A helical minibinder for a DUF7673 domain-containing protein

A tyrosine in a target loop, with a cysteine before it and a glycine after it, is the most distinctive feature of this site. The target is a bacterial DUF7673 domain-containing protein. Every structure and every verdict on binding here is computed, and nothing has been measured.

Target sequence: MGTQMKQLNQPVTAVQYFNSVAALVKVAQLDTSGSRAAAQVLLSAYNGSEWQLNVTDLCHLDQLNMFHAMTVIQGRASLMREPQEGIENGDDIFMDLWKRWERYNINNRHLRTCRECYGTGEVYANHDDENDYTTKTCPYCGGKGYC
Starting design, the first template: MSEEELDEIVREGIREAIEVVENYIERGREEPKEDIFEQLADIRRMLSSKMKQAPEAAEKVKKRYYRADMAMIEAMKNGSYDEELIEKLRKALQ

That tyrosine is the target's Tyr118. Around it lie basic residues (Arg100, Arg103, Arg115), acidic ones (Asp31, Glu122, Glu130) and two more tyrosines, Tyr124 and Tyr133. The binder meets them mainly with its second and third helices. In the starting model, its Phe37, Ile73, Met76 and Lys77 all rest against Tyr118.

Q: Trial 1 makes the substitutions R44I, S48Q and K50N in helix 2 and M70F in helix 3. How does the set fare?

A: The predicted effect is negative, so the template stays as it is. Arg44 hydrogen-bonds to the backbone of the target's Cys117 and Tyr118, while Ile44 only grazes the loop. Gln48 still touches Thr120, Asn50 bonds to the backbone of Asp31, and Phe70 keeps Tyr124 and Tyr133 and adds Glu130. The binder's unchanged Arg45 also loses its contacts with Arg103 and Gly119, which may contribute, but the four substitutions cannot be separated.

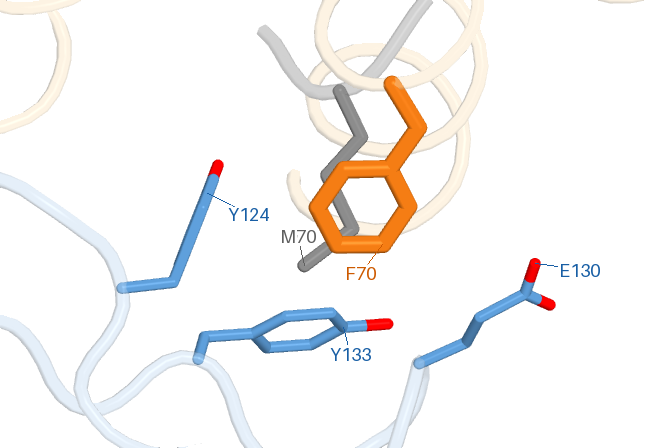
M70F beside the target's Tyr124, Glu130 and Tyr133, with the old side chain gray, the new one orange and the target's residues blue. Here and below, any dashes link polar atoms that lie close in one sampled model; the discussion ignores those that don't recur across predictions.

Q: Trial 2 tests K63R and I73V, both in helix 3. What changes?

A: Together they are predicted to be neutral, and the template is kept. Residue 63 stays at the fringe of the target's Tyr133 as either lysine or arginine, which carry the same charge. Val73, smaller than isoleucine, keeps Tyr118 but gives up Tyr124. That lost contact seems to cost little here.

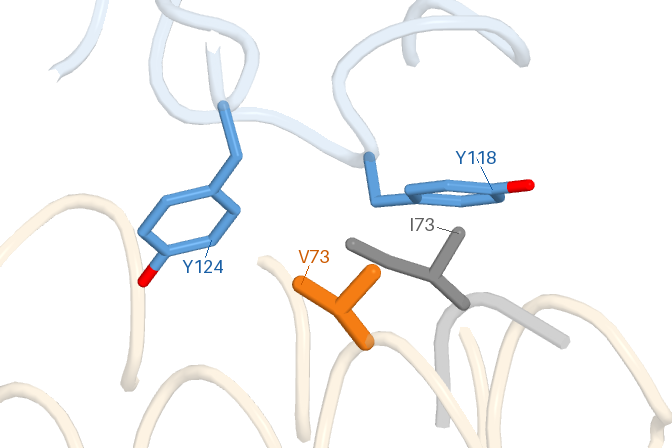
I73V near the target's Tyr118 and Tyr124.

Q: Trial 3 pairs A41L with M46T in helix 2. Where does that lead?

A: Computed binding goes down sharply, and neither substitution is carried forward. In the template, Ala41 lies at the edge of the target's Thr113 and Tyr118, and Met46 rests on Asp31. With both changed, the model no longer places the binder reliably, so the new contacts cannot be read. Leucine's extra bulk at 41 may be a problem, but the pair does not show which change is responsible.

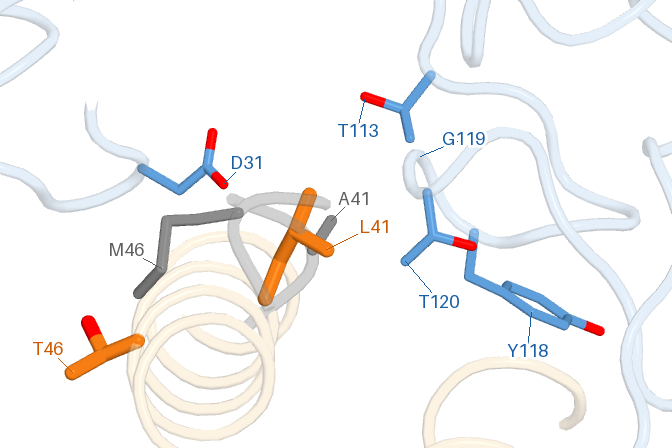
A41L and M46T near the target's Asp31, Thr113, Tyr118, Gly119 and Thr120.

Q: Trial 4 makes one substitution, S49R, in helix 2. What is the result?

A: S49R is predicted to be neutral, leaving the template unchanged. Ser49 has no steady contact with the target. Arg49 reaches Arg100, but both side chains are positive, so the added contact probably brings little net benefit.

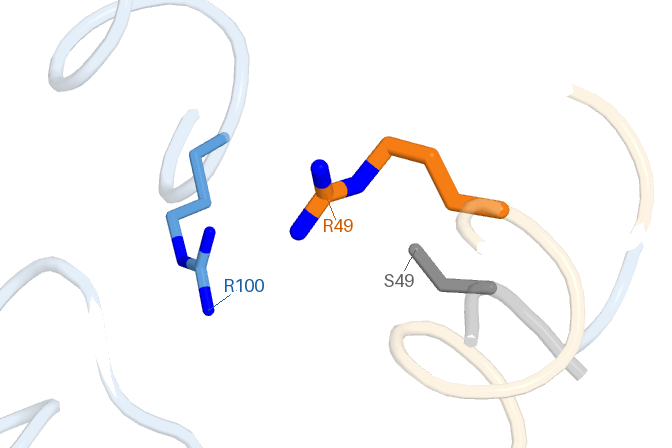
S49R beside the target's Arg100.

Q: Trial 5 combines R45N in helix 2 with K62W, Y66F and K77Y in helix 3. How does it compare?

A: A predicted loss follows, and the template stands. Arg45 lies along the target's Arg103 and bonds to the backbone of Gly119; Asn45, being shorter, only brushes Gly119 and Thr120. Trp62 adds Tyr124 to its contact with Tyr133, whereas Phe66 keeps Tyr124 but loses Tyr133, and Tyr77 hardly meets Tyr118. The shortened side chain at 45 may be part of the cost, though the trial does not isolate it.

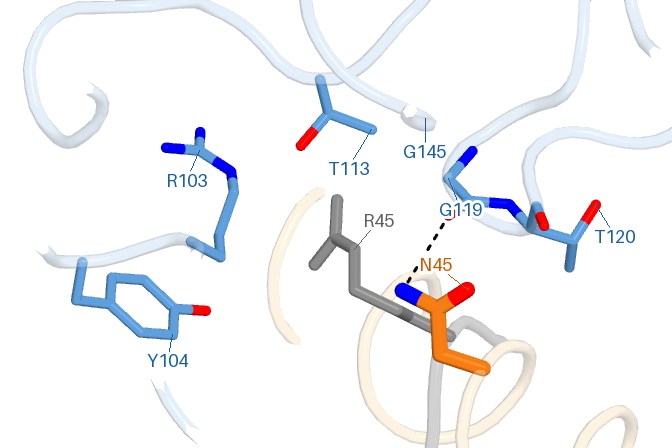
R45N near the target's Arg103, Tyr104, Thr113, Gly119, Thr120 and Gly145.

Q: Trial 6 joins Q53H in helix 2 to M70Q in helix 3. What happens?

A: The pair is predicted to be neutral, and the template does not change. Gln53 makes only slight contact with the target's Arg100, and His53 makes none that lasts. Gln70 stays against Tyr124 but leaves Tyr133. Position 70 apparently tolerates a polar side chain, at least in this pairing.

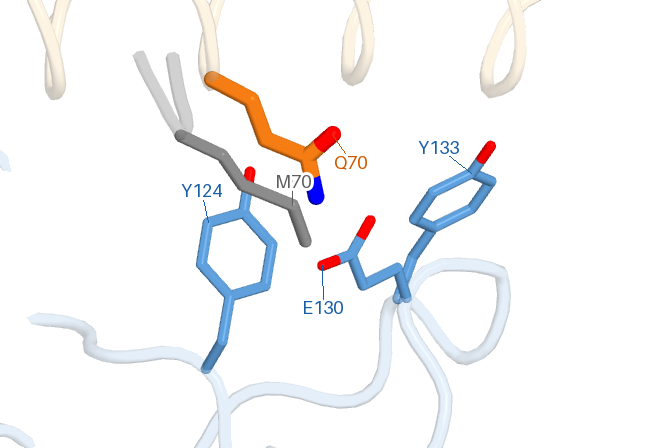
M70Q near the target's Tyr124, Glu130 and Tyr133.

Q: Trial 7 brings together E16S in helix 1 and I73K in helix 3. How do they do?

A: Computed binding goes up, and both substitutions enter the template. Glu16 has no steady contact, while Ser16 settles against the target's Asp31. Lys73 keeps the contacts that Ile73 makes with Tyr118 and Tyr124. Removing a negative charge near acidic Asp31 is a likely help, although the gain belongs to the pair.

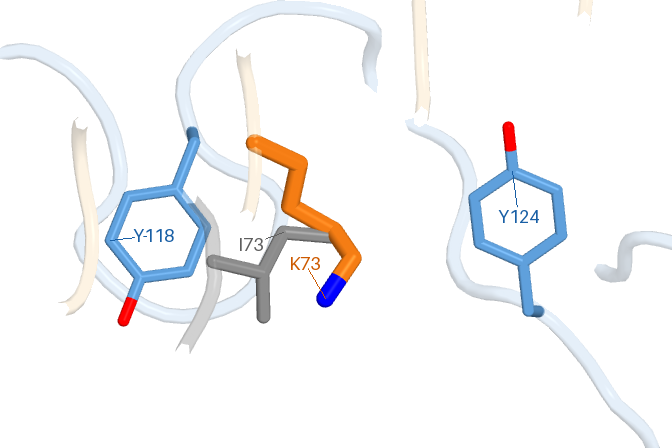
I73K beside the target's Tyr118 and Tyr124.

Q: Trial 8 changes only M72Y, in helix 3. What does it do?

A: M72Y is predicted to be deleterious, and Met72 stays. Neither side chain has a steady contact with the target, so the contacts do not explain the loss.

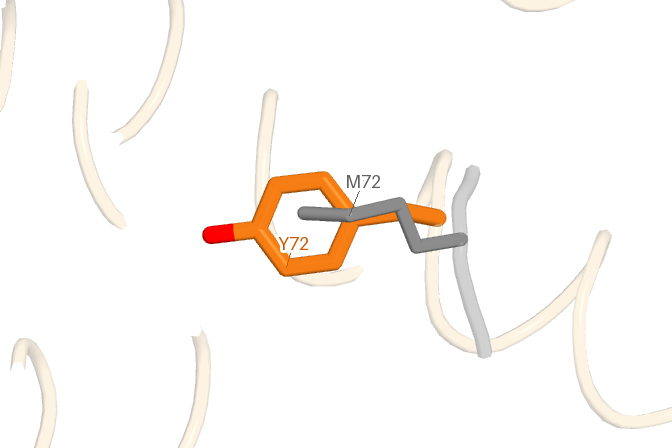
M72Y, with no target residue close enough to be drawn.

Q: Trial 9 tests M46R alone, in helix 2. What follows?

A: This substitution is predicted to be beneficial, and Arg46 joins the template. Met46 rests against the target's Arg100. Arg46 keeps that contact and adds a salt bridge with Asp31. Pairing opposite charges probably outweighs having two arginines close together, and since nothing else changes, the gain can be credited to M46R.

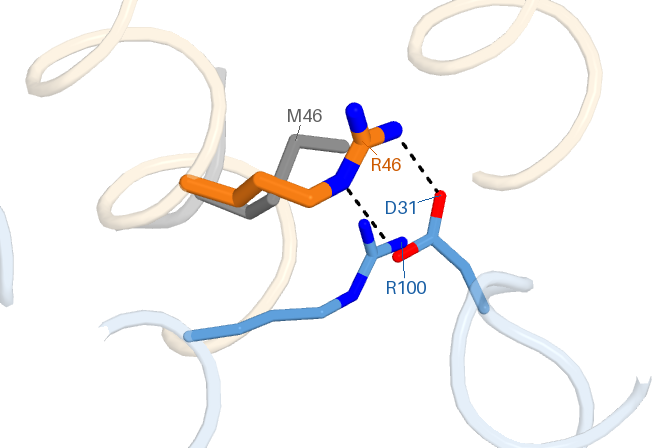
M46R between the target's Asp31 and Arg100.

Q: Trial 10 makes S16E in helix 1, D42E and R44F in helix 2, and Y66F in helix 3. How does the group fare?

A: The predicted effect is strongly negative, and none of the four is kept. Ser16 bonds to the target's Asp31, but Glu16 loses it. Asp42 gives up Tyr104 as Glu42 pairs with Arg36 instead. Phe44 hardly reaches Thr120, while Phe66 holds on to Tyr124 and Tyr133. The returning negative charge near Asp31 may hurt, but the share of each substitution is unknown.

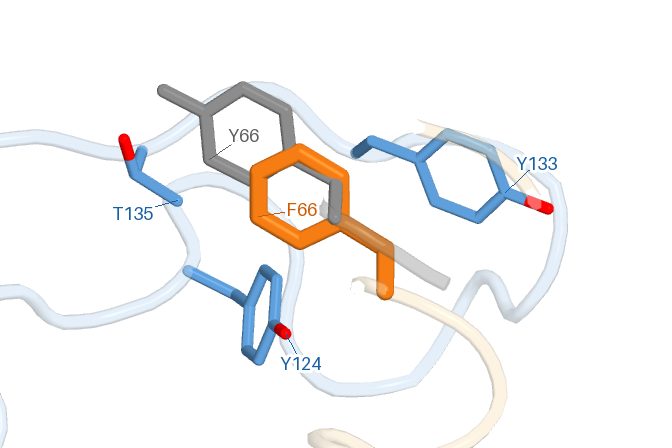
Y66F near the target's Tyr124, Tyr133 and Thr135.

Q: Trial 11 combines G13A in helix 1 with E38K, R44Y and S48A in helix 2. What is the outcome?

A: A large predicted loss, so the template remains. Gly13's slight touch on the target's Asp31 disappears with Ala13. Glu38 bonds to Thr113, whereas Lys38 ends up near Arg103, where two positive charges should repel. Tyr44 keeps Thr120 but not the backbone bonds to Cys117 and Tyr118, and Ala48 still meets Thr120. Lys38 is a plausible contributor, not a proven one.

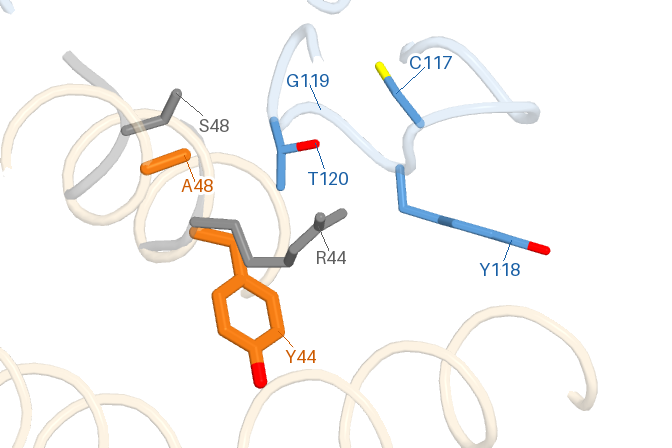
R44Y and S48A near the target's Cys117, Tyr118, Gly119 and Thr120.

Q: Trial 12 returns to S49R, now on the template carrying Ser16, Arg46 and Lys73. Does the setting matter?

A: Once more S49R is predicted to be neutral, and Ser49 is retained. Arg49 only skims the target's Lys99 and Arg100. Both are positive, so they offer an arginine no charge partner.

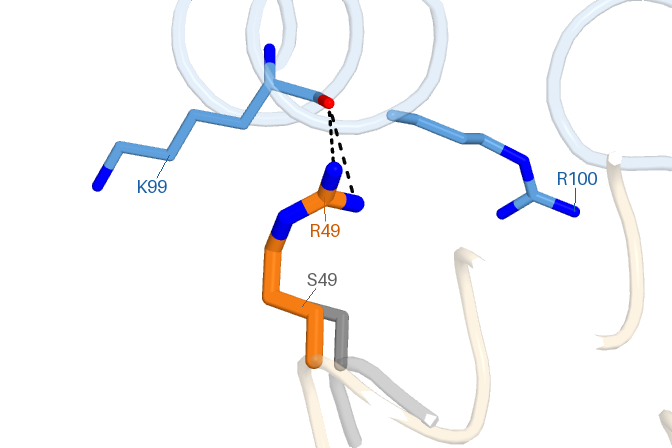
S49R near the target's Lys99 and Arg100.

Q: Trial 13 sets F37Y, E38S and R44Q in helix 2 alongside Y66E in helix 3. How does it turn out?

A: Computed binding goes down by a wide margin, and the template is unchanged. Tyr37 keeps the target's Thr113 and Tyr118 but loses Arg115. Ser38 exchanges Thr113 for Arg36, and Gln44 retains only Thr120. Glu66 holds Tyr133 but not Tyr124; replacing an aromatic ring with a charged group there may be costly, though four changes are mixed together.

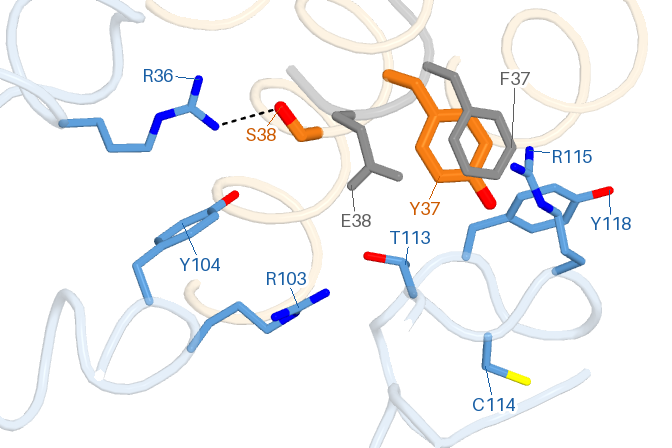
F37Y and E38S near the target's Arg36, Arg103, Tyr104, Thr113, Cys114, Arg115 and Tyr118.

Q: Trial 14 changes a single helix 2 residue, F37R. What is its effect?

A: F37R is predicted to be deleterious, and Phe37 stays in the template. Phe37 packs against the target's Thr113, Arg115 and Tyr118, while Arg37 barely meets Tyr118. The binder's Glu34 also loses its salt bridge with Arg115. A positive side chain is probably a poor fit beside Arg115, and here the loss does trace to one substitution.

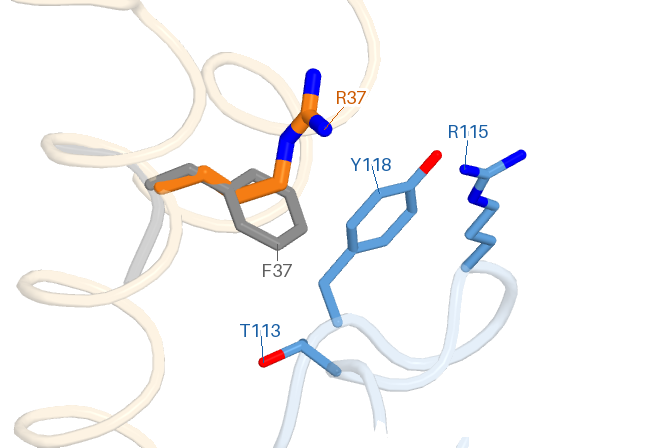
F37R near the target's Thr113, Arg115 and Tyr118.

Q: Trial 15 joins R44F and S49R in helix 2, P55S in a loop and K63V in helix 3. Where does this leave the design?

A: There is a predicted gain, and all four substitutions enter the template. Phe44 gives up Arg44's backbone bonds and only grazes the target's Thr120. Arg49 now bonds to the backbone of Lys144, Ser55 touches nothing, as Pro55 did, and Val63 packs on Tyr133, which Lys63 scarcely met. Nonpolar Val63 probably suits that ring, but the credit belongs to the set.

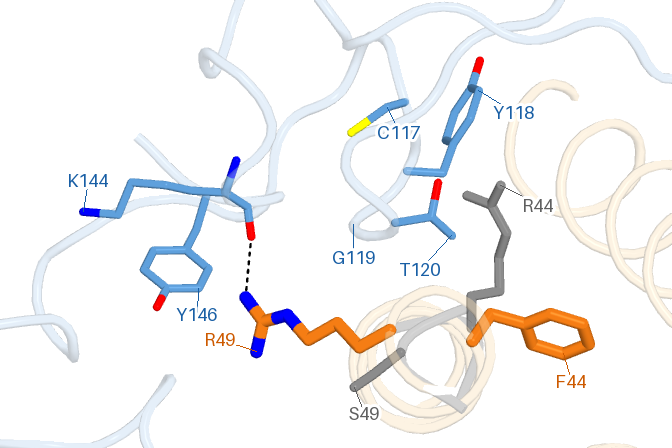
R44F and S49R near the target's Cys117, Tyr118, Gly119, Thr120, Lys144 and Tyr146.

Q: Which design is best overall?

A: The template after trial 15, predicted to be far better than the starting design. It carries E16S, R44F, M46R, S49R, P55S, K63V and I73K.

Best design: MSEEELDEIVREGIRSAIEVVENYIERGREEPKEDIFEQLADIFRRLSRKMKQASEAAEKVKVRYYRADMAMKEAMKNGSYDEELIEKLRKALQ

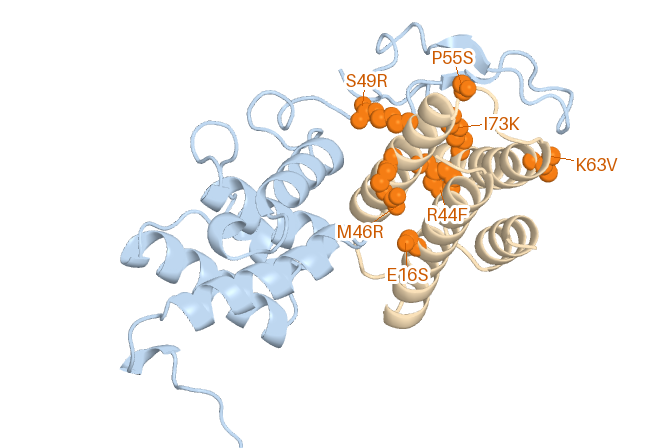
The whole final complex, with the target pale blue, the binder pale orange and the side chains that differ from the start shown as orange spheres.

Q: What does this target want from a binder?

A: The predictions favor an aromatic side chain at 37, against Thr113, Arg115 and Tyr118, and arginine at 46, pairing with Asp31; single substitutions support both. With less certainty, they favor a small polar residue rather than an acid at 16, arginine at 45 along Arg103 and Gly119, and tyrosine at 66 among the target's tyrosines. Glu38 is best not made positive. Lysine works at 73, and a nonpolar residue at 63 looks promising. Position 70 has some freedom, and arginine at 49 is harmless alone. Position 44 is unsettled, since phenylalanine appears in both a losing and a winning set. Above all, avoid positive charge at 37, avoid negative charge near Asp31, and leave Met72 alone even though it touches nothing.